# Designing a nanobody against a Rhizophagus irregularis protein

A methionine at the very start of the target chain marks one edge of this binding site, which spans helices and loops. The target is a DNA primase/nucleoside triphosphatase C-terminal domain-containing protein from Rhizophagus irregularis, possibly just one domain of it. Every structure here, and every gain, loss or tie, is computed rather than measured.

Target: MKVNTMREQLPNPIRFIIDYISSWPERNIDQLRKKALYQKYLEWCEDNGEKPLASKVAGKKFSDINIESKQVRACGGKREWQYILDRFKIEAKLHESGLGDIEEFSDIP

Starting nanobody: QVQLVETGGGLVQPGGSLRLSCTASGFTFGFELMTWYRQAPGKQRELVAVINIDGSRTNYTDSVRGRFTISRDNTKNMVYLQMNSLKPEDTAVYYCNVLFGRSWGQGTQVTVSS

Modelled complex:
Amino acid sequence: MKVNTMREQLPNPIRFIIDYISSWPERNIDQLRKKALYQKYLEWCEDNGEKPLASKVAGKKFSDINIESKQVRACGGKREWQYILDRFKIEAKLHESGLGDIEEFSDIP
Amino acid sequence: QVQLVETGGGLVQPGGSLRLSCTASGFTFGFELMTWYRQAPGKQRELVAVINIDGSRTNYTDSVRGRFTISRDNTKNMVYLQMNSLKPEDTAVYYCNVLFGRSWGQGTQVTVSS
């Protein structure tokens, strides 16, 4: 499939993730609080003229491309949910689905 | 539990047409991009077509562009693949799915042979 045409059809949480990790080293992994990633998604939506989805719906789209979540004990003893963003696993899901590499979908050549 | 049931396959001569249907359940159909894949013997499954949530945008793999048309009916939770000008290389088991879906139906066999 042609990469640019397919990007326009992807749900906007998926496009956000592709843009967010496009500059990472190929095997980079990051973890962050669910609220933090969702706030970055909201900012990306505003910057790109996109209508944001509710956090539960966006989270479902994140999980579709192998973004896992886990509960961790934060400072102060409270439990918090974090997303795990693994560029390798996200690319693997795109390849498995027939969509190709992240560089083919990003706005950054 | 996601369920996908493909129908409409069969044996057809080169140049012929078939229409595949997919009945979907177990998820909110109108919120998902839908896809068709195919798998020929001894080959990896390949993406054939994709349609967005309201049917306004479609995309196809190059080998079927202009011959195949994906469509959907959100009132019936159905996806279709109209296949025209069929060629022997279109012979495969055809599957529908949600984009990124992990559950698969049994598929429907399409055989194009003279």
């Amino acid at each position: 499939m042609k990469v640019n045409t397919m990007r326009e059809q992807l749900p906007n949480p998926i496009r956000f993730i592709i843009d967010y990790i496009s500059s990472w080293p190929e095997r980079n992994i990051d973890q962050l609080r669910k609220k933090a990633l969702y706030q970055k998604y909201l900012e990306w939506c505003e910057d790109n003229g996109e209508k944001p989805l509710a956090s539960k719906v966006a989270g479902k789209k994140f999980s579709d491309i192998n973004i896992e979540s886990k509960q961790v004990r934060a400072c102060g003893g409270k439990r918090e949910w974090q997303y795990i963003l693994d560029r390798f696993k996200i690319e693997a899901k795109l390849h498995e689905s027939g969509l190709g590499d992240i560089e083919e979908f990003s706005d950054i050549p | 539990q996601v369920q996908l049931v493909e129908t409409g396959g069969g044996l057809v001569q080169p140049g012929g047409s078939l229409r595949l249907s997919c009945t979907a359940s177990g998820f909110t159909f109108g919120f998902e991009l839908m896809t068709w894949y195919r798998q020929a013997p001894g080959k990896q499954r390949e993406l054939v077509a994709v349609i967005n949530i309201d049917g306004s945008r479609t995309n196809y793999t190059d080998s079927v562009r202009g011959r195949f048309t994906i469509s959907r009916d959100n009132t019936k939770n159905m996806v279709y693949l109209q296949m025209n000008s069929l060629k022997p290389e279109d012979t495969a088991v055809y599957y529908c799915n949600v984009l990124f879906g992990r559950s698969w139906g049994q598929g429907t066999q399409v055989t194009v042979s003279s």

Numbering is sequential along each chain, not by an antibody scheme. Each substitution is made in the nanobody and judged against the incumbent, the best design so far.

## Trial 1: N59L

Binder N59, in CDR2, rests against target T5. What does leucine do here?

Result: Predicted binding is much weaker, and no reliable pose emerges. Leucine is similar in size, so the polar amide may be what matters.

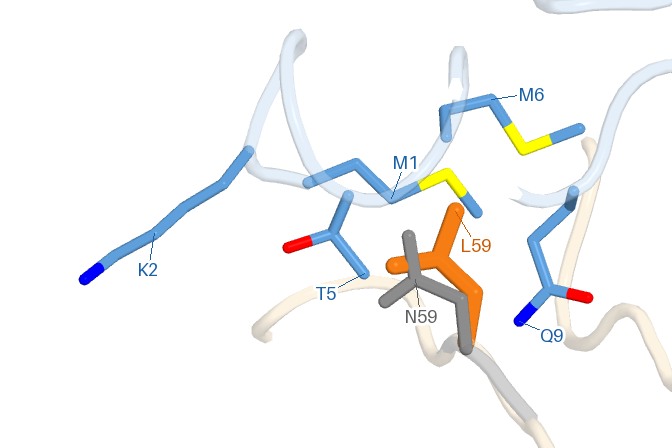
N59L near target M1, K2, T5, M6 and Q9, with the old side chain gray, the new one orange and target residues blue. Throughout, dashed lines are the polar contacts of just the one model drawn; the text counts only contacts that most of the models share.

## Trial 2: N59Y

How does tyrosine compare with the same asparagine beside target T5?

Result: Predicted affinity is lower. The ring lies against target M6 instead. Together with leucine, this suggests a preference for a small polar residue.

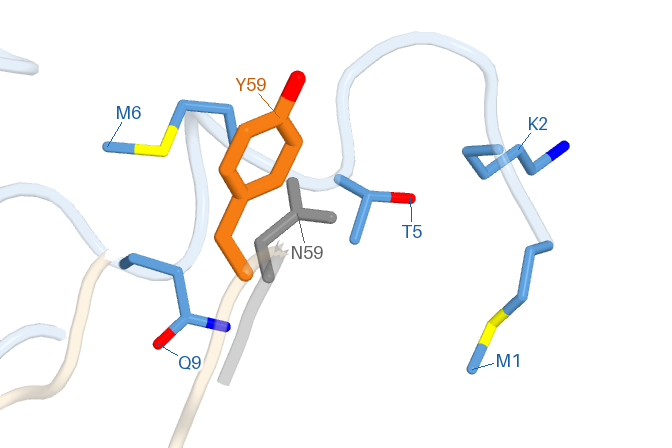
N59Y with target M1, K2, T5, M6 and Q9.

## Trial 3: V50M

Binder V50, in CDR2, touches target M1 and M6. What follows from a change to methionine?

Result: The calculation favors V50M, which enters the incumbent. The new side chain meets target Q9 instead, and its length and flexibility probably let it fit the surface better.

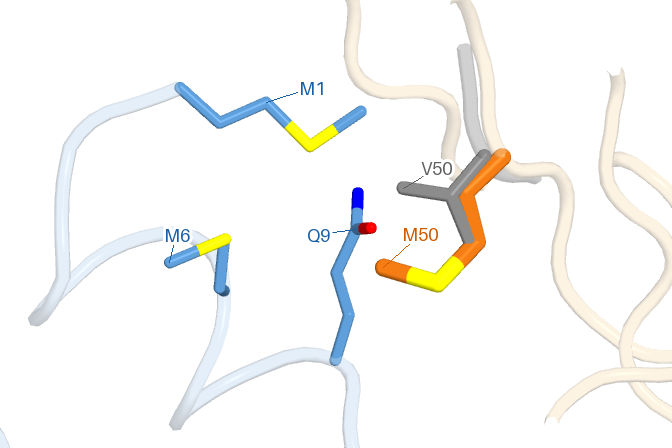
V50M with target M1, M6 and Q9.

## Trial 4: R57L

Binder R57, also in CDR2, now only grazes target Q9. How does leucine fare?

Result: R57L is predicted to be neutral and is not kept. Leucine sits against Q9, and the arginine's charge apparently contributes little.

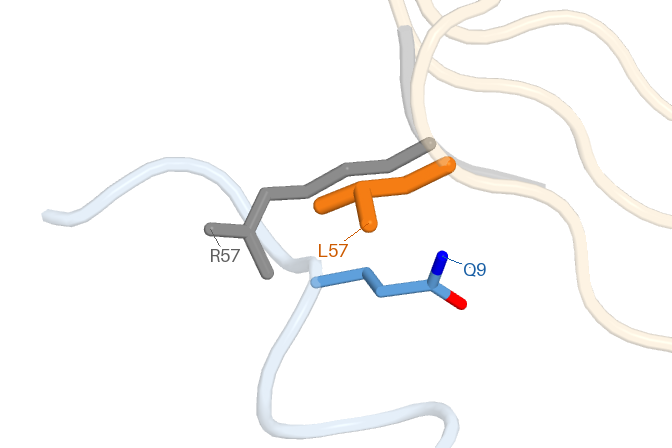
R57L with target Q9.

## Trial 5: F100Q

Binder F100, in CDR3, nestles among target I14, D64, I65, K93, L94, S97 and L99, with a backbone hydrogen bond to K93. What happens with glutamine?

Result: The variant is far less likely to bind, by the model, and has no dependable pose. A polar amide probably replaces the ring poorly in this largely hydrophobic pocket.

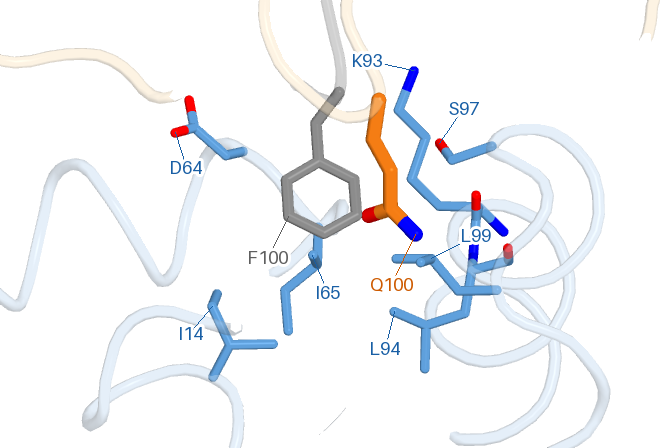
F100Q laid onto the earlier pose, with target I14, D64, I65, K93, L94, S97 and L99.

## Trial 6: R57Y

Binder R57 still makes only glancing contact with target Q9. What is the effect of tyrosine?

Result: Predicted binding is stronger, and the incumbent becomes V50M+R57Y. Tyrosine lies across target T5, M6 and Q9, hydrogen bonding to T5 and the M6 backbone. Binder N52 gains a hydrogen bond to Q9, while binder L33 leaves target P11 and binder M50 leaves Q9. A broad ring with a hydroxyl seems to supply what leucine could not.

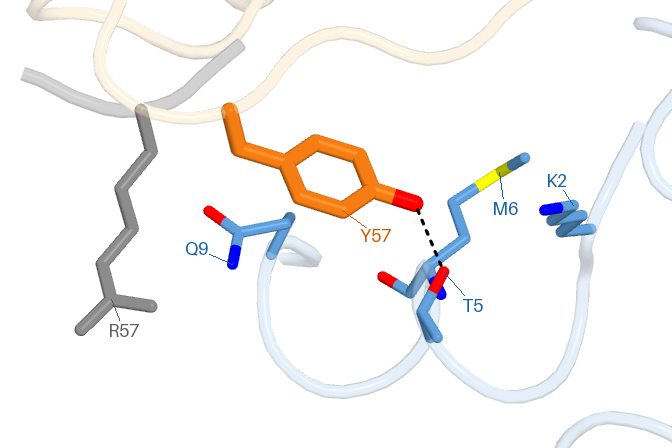
R57Y with target K2, T5, M6 and Q9.

## Trial 7: M50W

Binder M50 now rests on target M6. How does tryptophan perform in its place?

Result: The calculation disfavors it, although the ring touches target M1, M6 and Q9. The contacts do not explain the loss; a rigid, bulky ring may fit awkwardly.

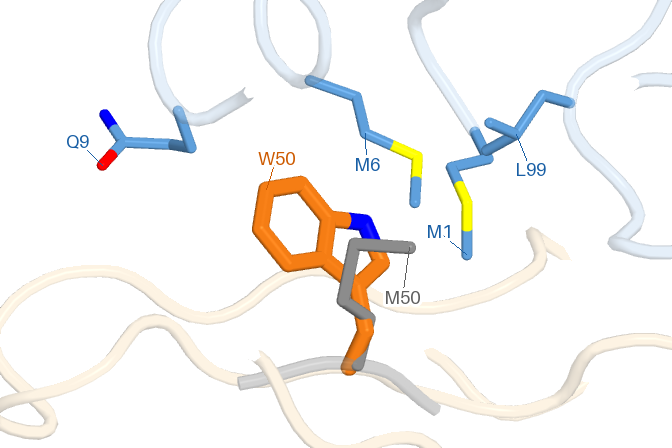
M50W with target M1, M6, Q9 and L99.

## Trial 8: L99K

Binder L99, in CDR3, touches the target's own L99. What does lysine do to this pairing?

Result: L99K is predicted to be strongly deleterious, and the model cannot place the binder with confidence. Burying a charge against leucine is probably costly.

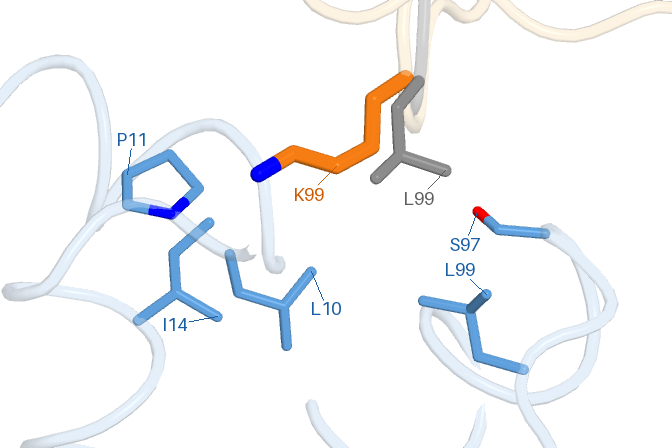
Binder L99K laid onto the earlier pose, with target L10, P11, I14, S97 and L99.

## Trial 9: F100R

Binder F100 contacts target D64 and K93 as well as the pocket's hydrophobic residues. How does arginine fare there?

Result: Predicted affinity is far lower, with no reliable pose. Any attraction to D64 seems insufficient to pay for placing a charge among leucines and isoleucines.

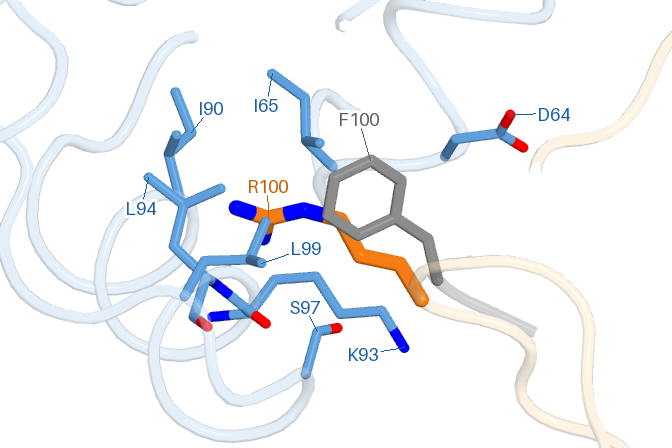
F100R laid onto the earlier pose, with target D64, I65, I90, K93, L94, S97 and L99.

## Trial 10: G101A

Binder G101, in CDR3, just brushes target K93. What does adding a methyl group do?

Result: Predicted binding is weaker. Alanine's backbone hydrogen bonds to K93, but binder F100 loses its own bond to that residue. Binder R102 loses a hydrogen bond to target N66 and moves away from K93. Glycine may permit a loop shape that suits both neighbors.

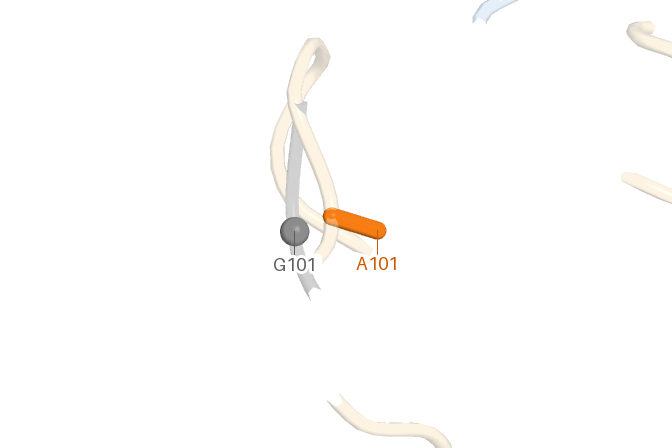
G101A, with no target residue close enough to draw.

## Trial 11: F100V

What happens when valine replaces binder F100 amid target I14, I65, L94 and L99?

Result: The model makes binding far less likely and settles on no trustworthy pose. With glutamine and arginine, this suggests that the pocket needs both size and hydrophobicity.

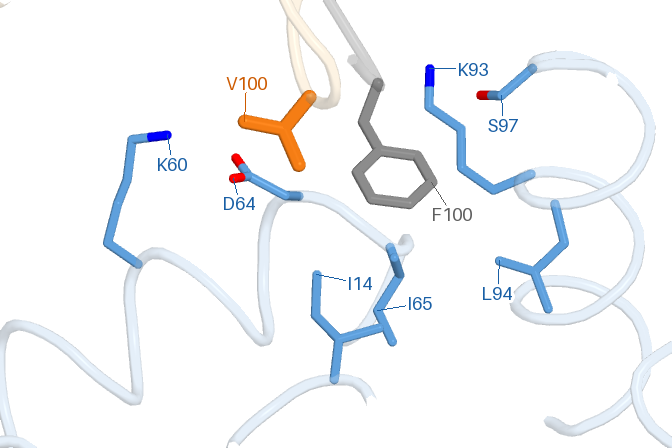
F100V laid onto the earlier pose, with target I14, K60, D64, I65, K93, L94 and S97.

## Trial 12: G101E

Binder G101 lightly touches the positively charged target K93. How does glutamate compare?

Result: G101E is predicted to be deleterious. It makes no lasting target contact, so no salt bridge compensates for what is probably lost backbone freedom.

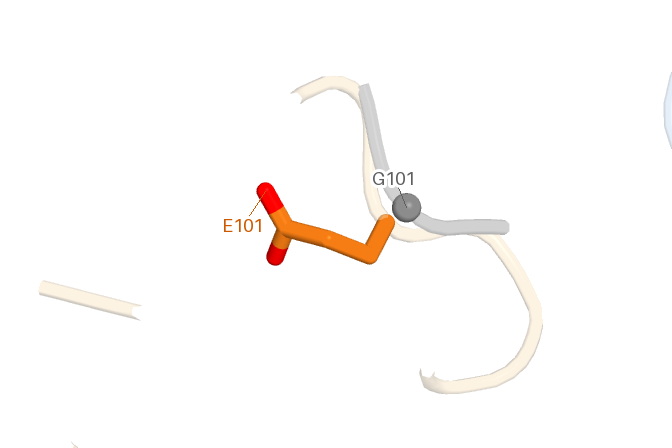
G101E, with no target residue near enough to show.

## Trial 13: R102K

Binder R102, in CDR3, hydrogen bonds to target N66 and the S63 backbone, close to the like charge of K93. What changes with lysine?

Result: Predicted affinity drops. Lysine only skims S63 and K93, and binder E32 no longer lies near target D64. Arginine's branched hydrogen-bonding tip appears to matter beyond its charge.

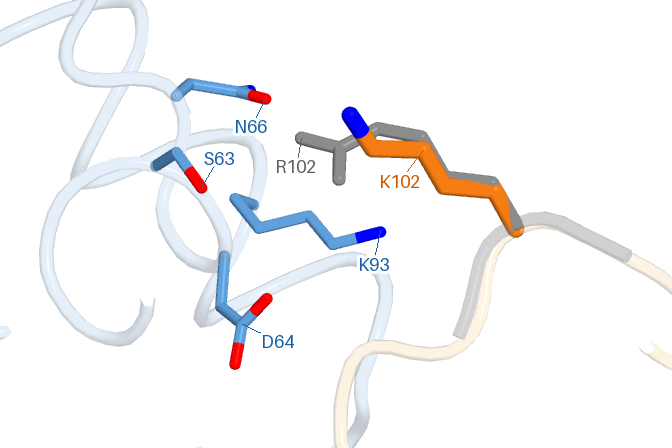
R102K with target S63, D64, N66 and K93.

## Trial 14: Y57I

Binder Y57 covers target T5, M6 and Q9, hydrogen bonding to T5 and the M6 backbone. What does isoleucine do?

Result: The calculation disfavors it. Isoleucine touches only Q9; binder M50 regains contact with Q9, but binder N52 loses its bond there. Like leucine, it lacks the ring and hydroxyl that probably give tyrosine its advantage.

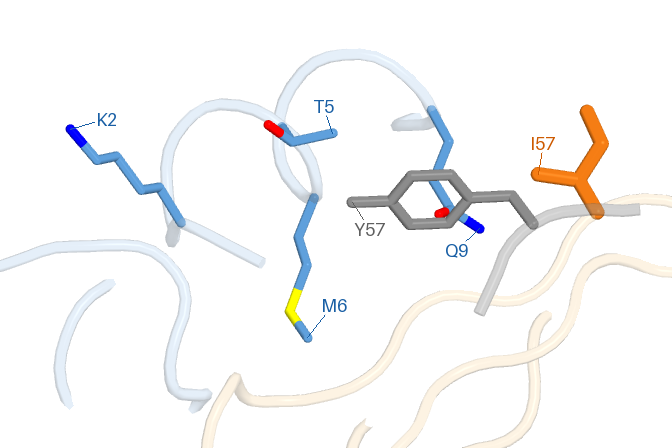
Y57I with target K2, T5, M6 and Q9.

## Trial 15: F31R

Binder F31, in CDR1, began with a backbone hydrogen bond to target K61 and now only grazes it. How does arginine fare?

Result: Predicted binding is much weaker. Arginine finds no stable partner, the pose shifts, and binder R102 loses its bond to the target S63 backbone. The original contact is too light to explain this; F31 may support the loop's shape.

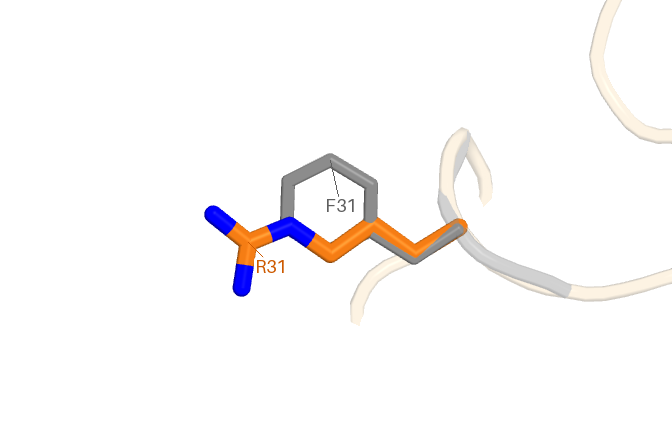
F31R with the old binder laid onto the new pose and no target residue close enough to draw.

## Trial 16: M50S

What happens when serine replaces binder M50 against target M6?

Result: Predicted affinity is much lower. Serine still touches M6, binder F100 gains contact with target L10, and binder E32 moves away from target D64. These changes hardly explain the loss, though serine probably fills too little hydrophobic space.

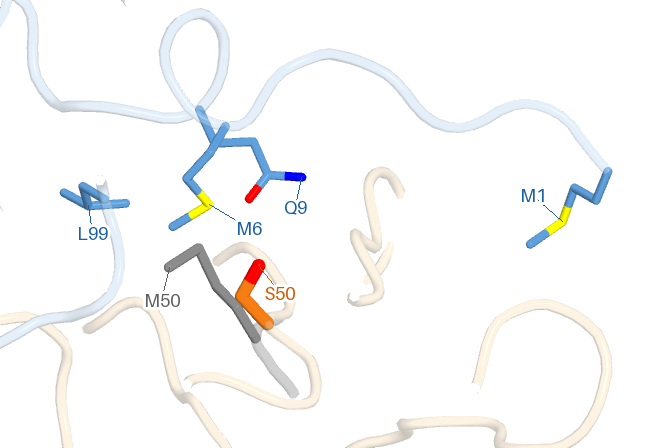
M50S with target M1, M6, Q9 and L99.

## The final design

The best design is V50M+R57Y. The calculation favors it by a wide margin over the start, and its predicted interface is moderately confident.

Final nanobody: QVQLVETGGGLVQPGGSLRLSCTASGFTFGFELMTWYRQAPGKQRELVAMINIDGSYTNYTDSVRGRFTISRDNTKNMVYLQMNSLKPEDTAVYYCNVLFGRSWGQGTQVTVSS

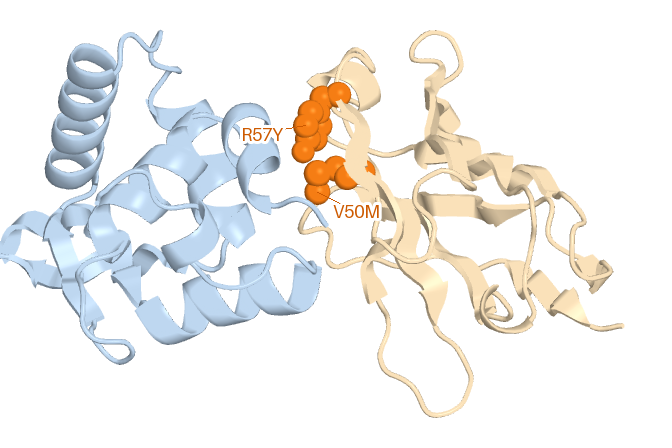
The whole final complex, with the target pale blue, the binder pale orange and the side chains of V50M+R57Y as orange spheres.

## What the target wants

In CDR3, the predictions favor a large hydrophobic ring at binder position 100, filling the pocket around target I14, I65, L94 and L99. Beside it they favor leucine at 99, glycine at 101, and arginine at 102 for hydrogen bonds to target S63 and N66.

Along the start of the target chain, they favor tyrosine at binder 57 and flexible, hydrophobic methionine at 50. Asparagine is preferred at 59, where it finally touches target M1 and M6 and hydrogen bonds to the K2 backbone.

Other modelled contacts go untested, including binder E32's salt bridge to target K61, binder Y37 on target S97, and binder L47 on target M1 and G98.

The predictions argue most strongly against polar, charged or small residues at binder 100, lysine at 99, arginine at 31, serine at 50 and leucine at 59. They also disfavor bulky rings at 50 and 59, added side chains at 101, lysine at 102, and trading the tyrosine at 57 for an aliphatic residue.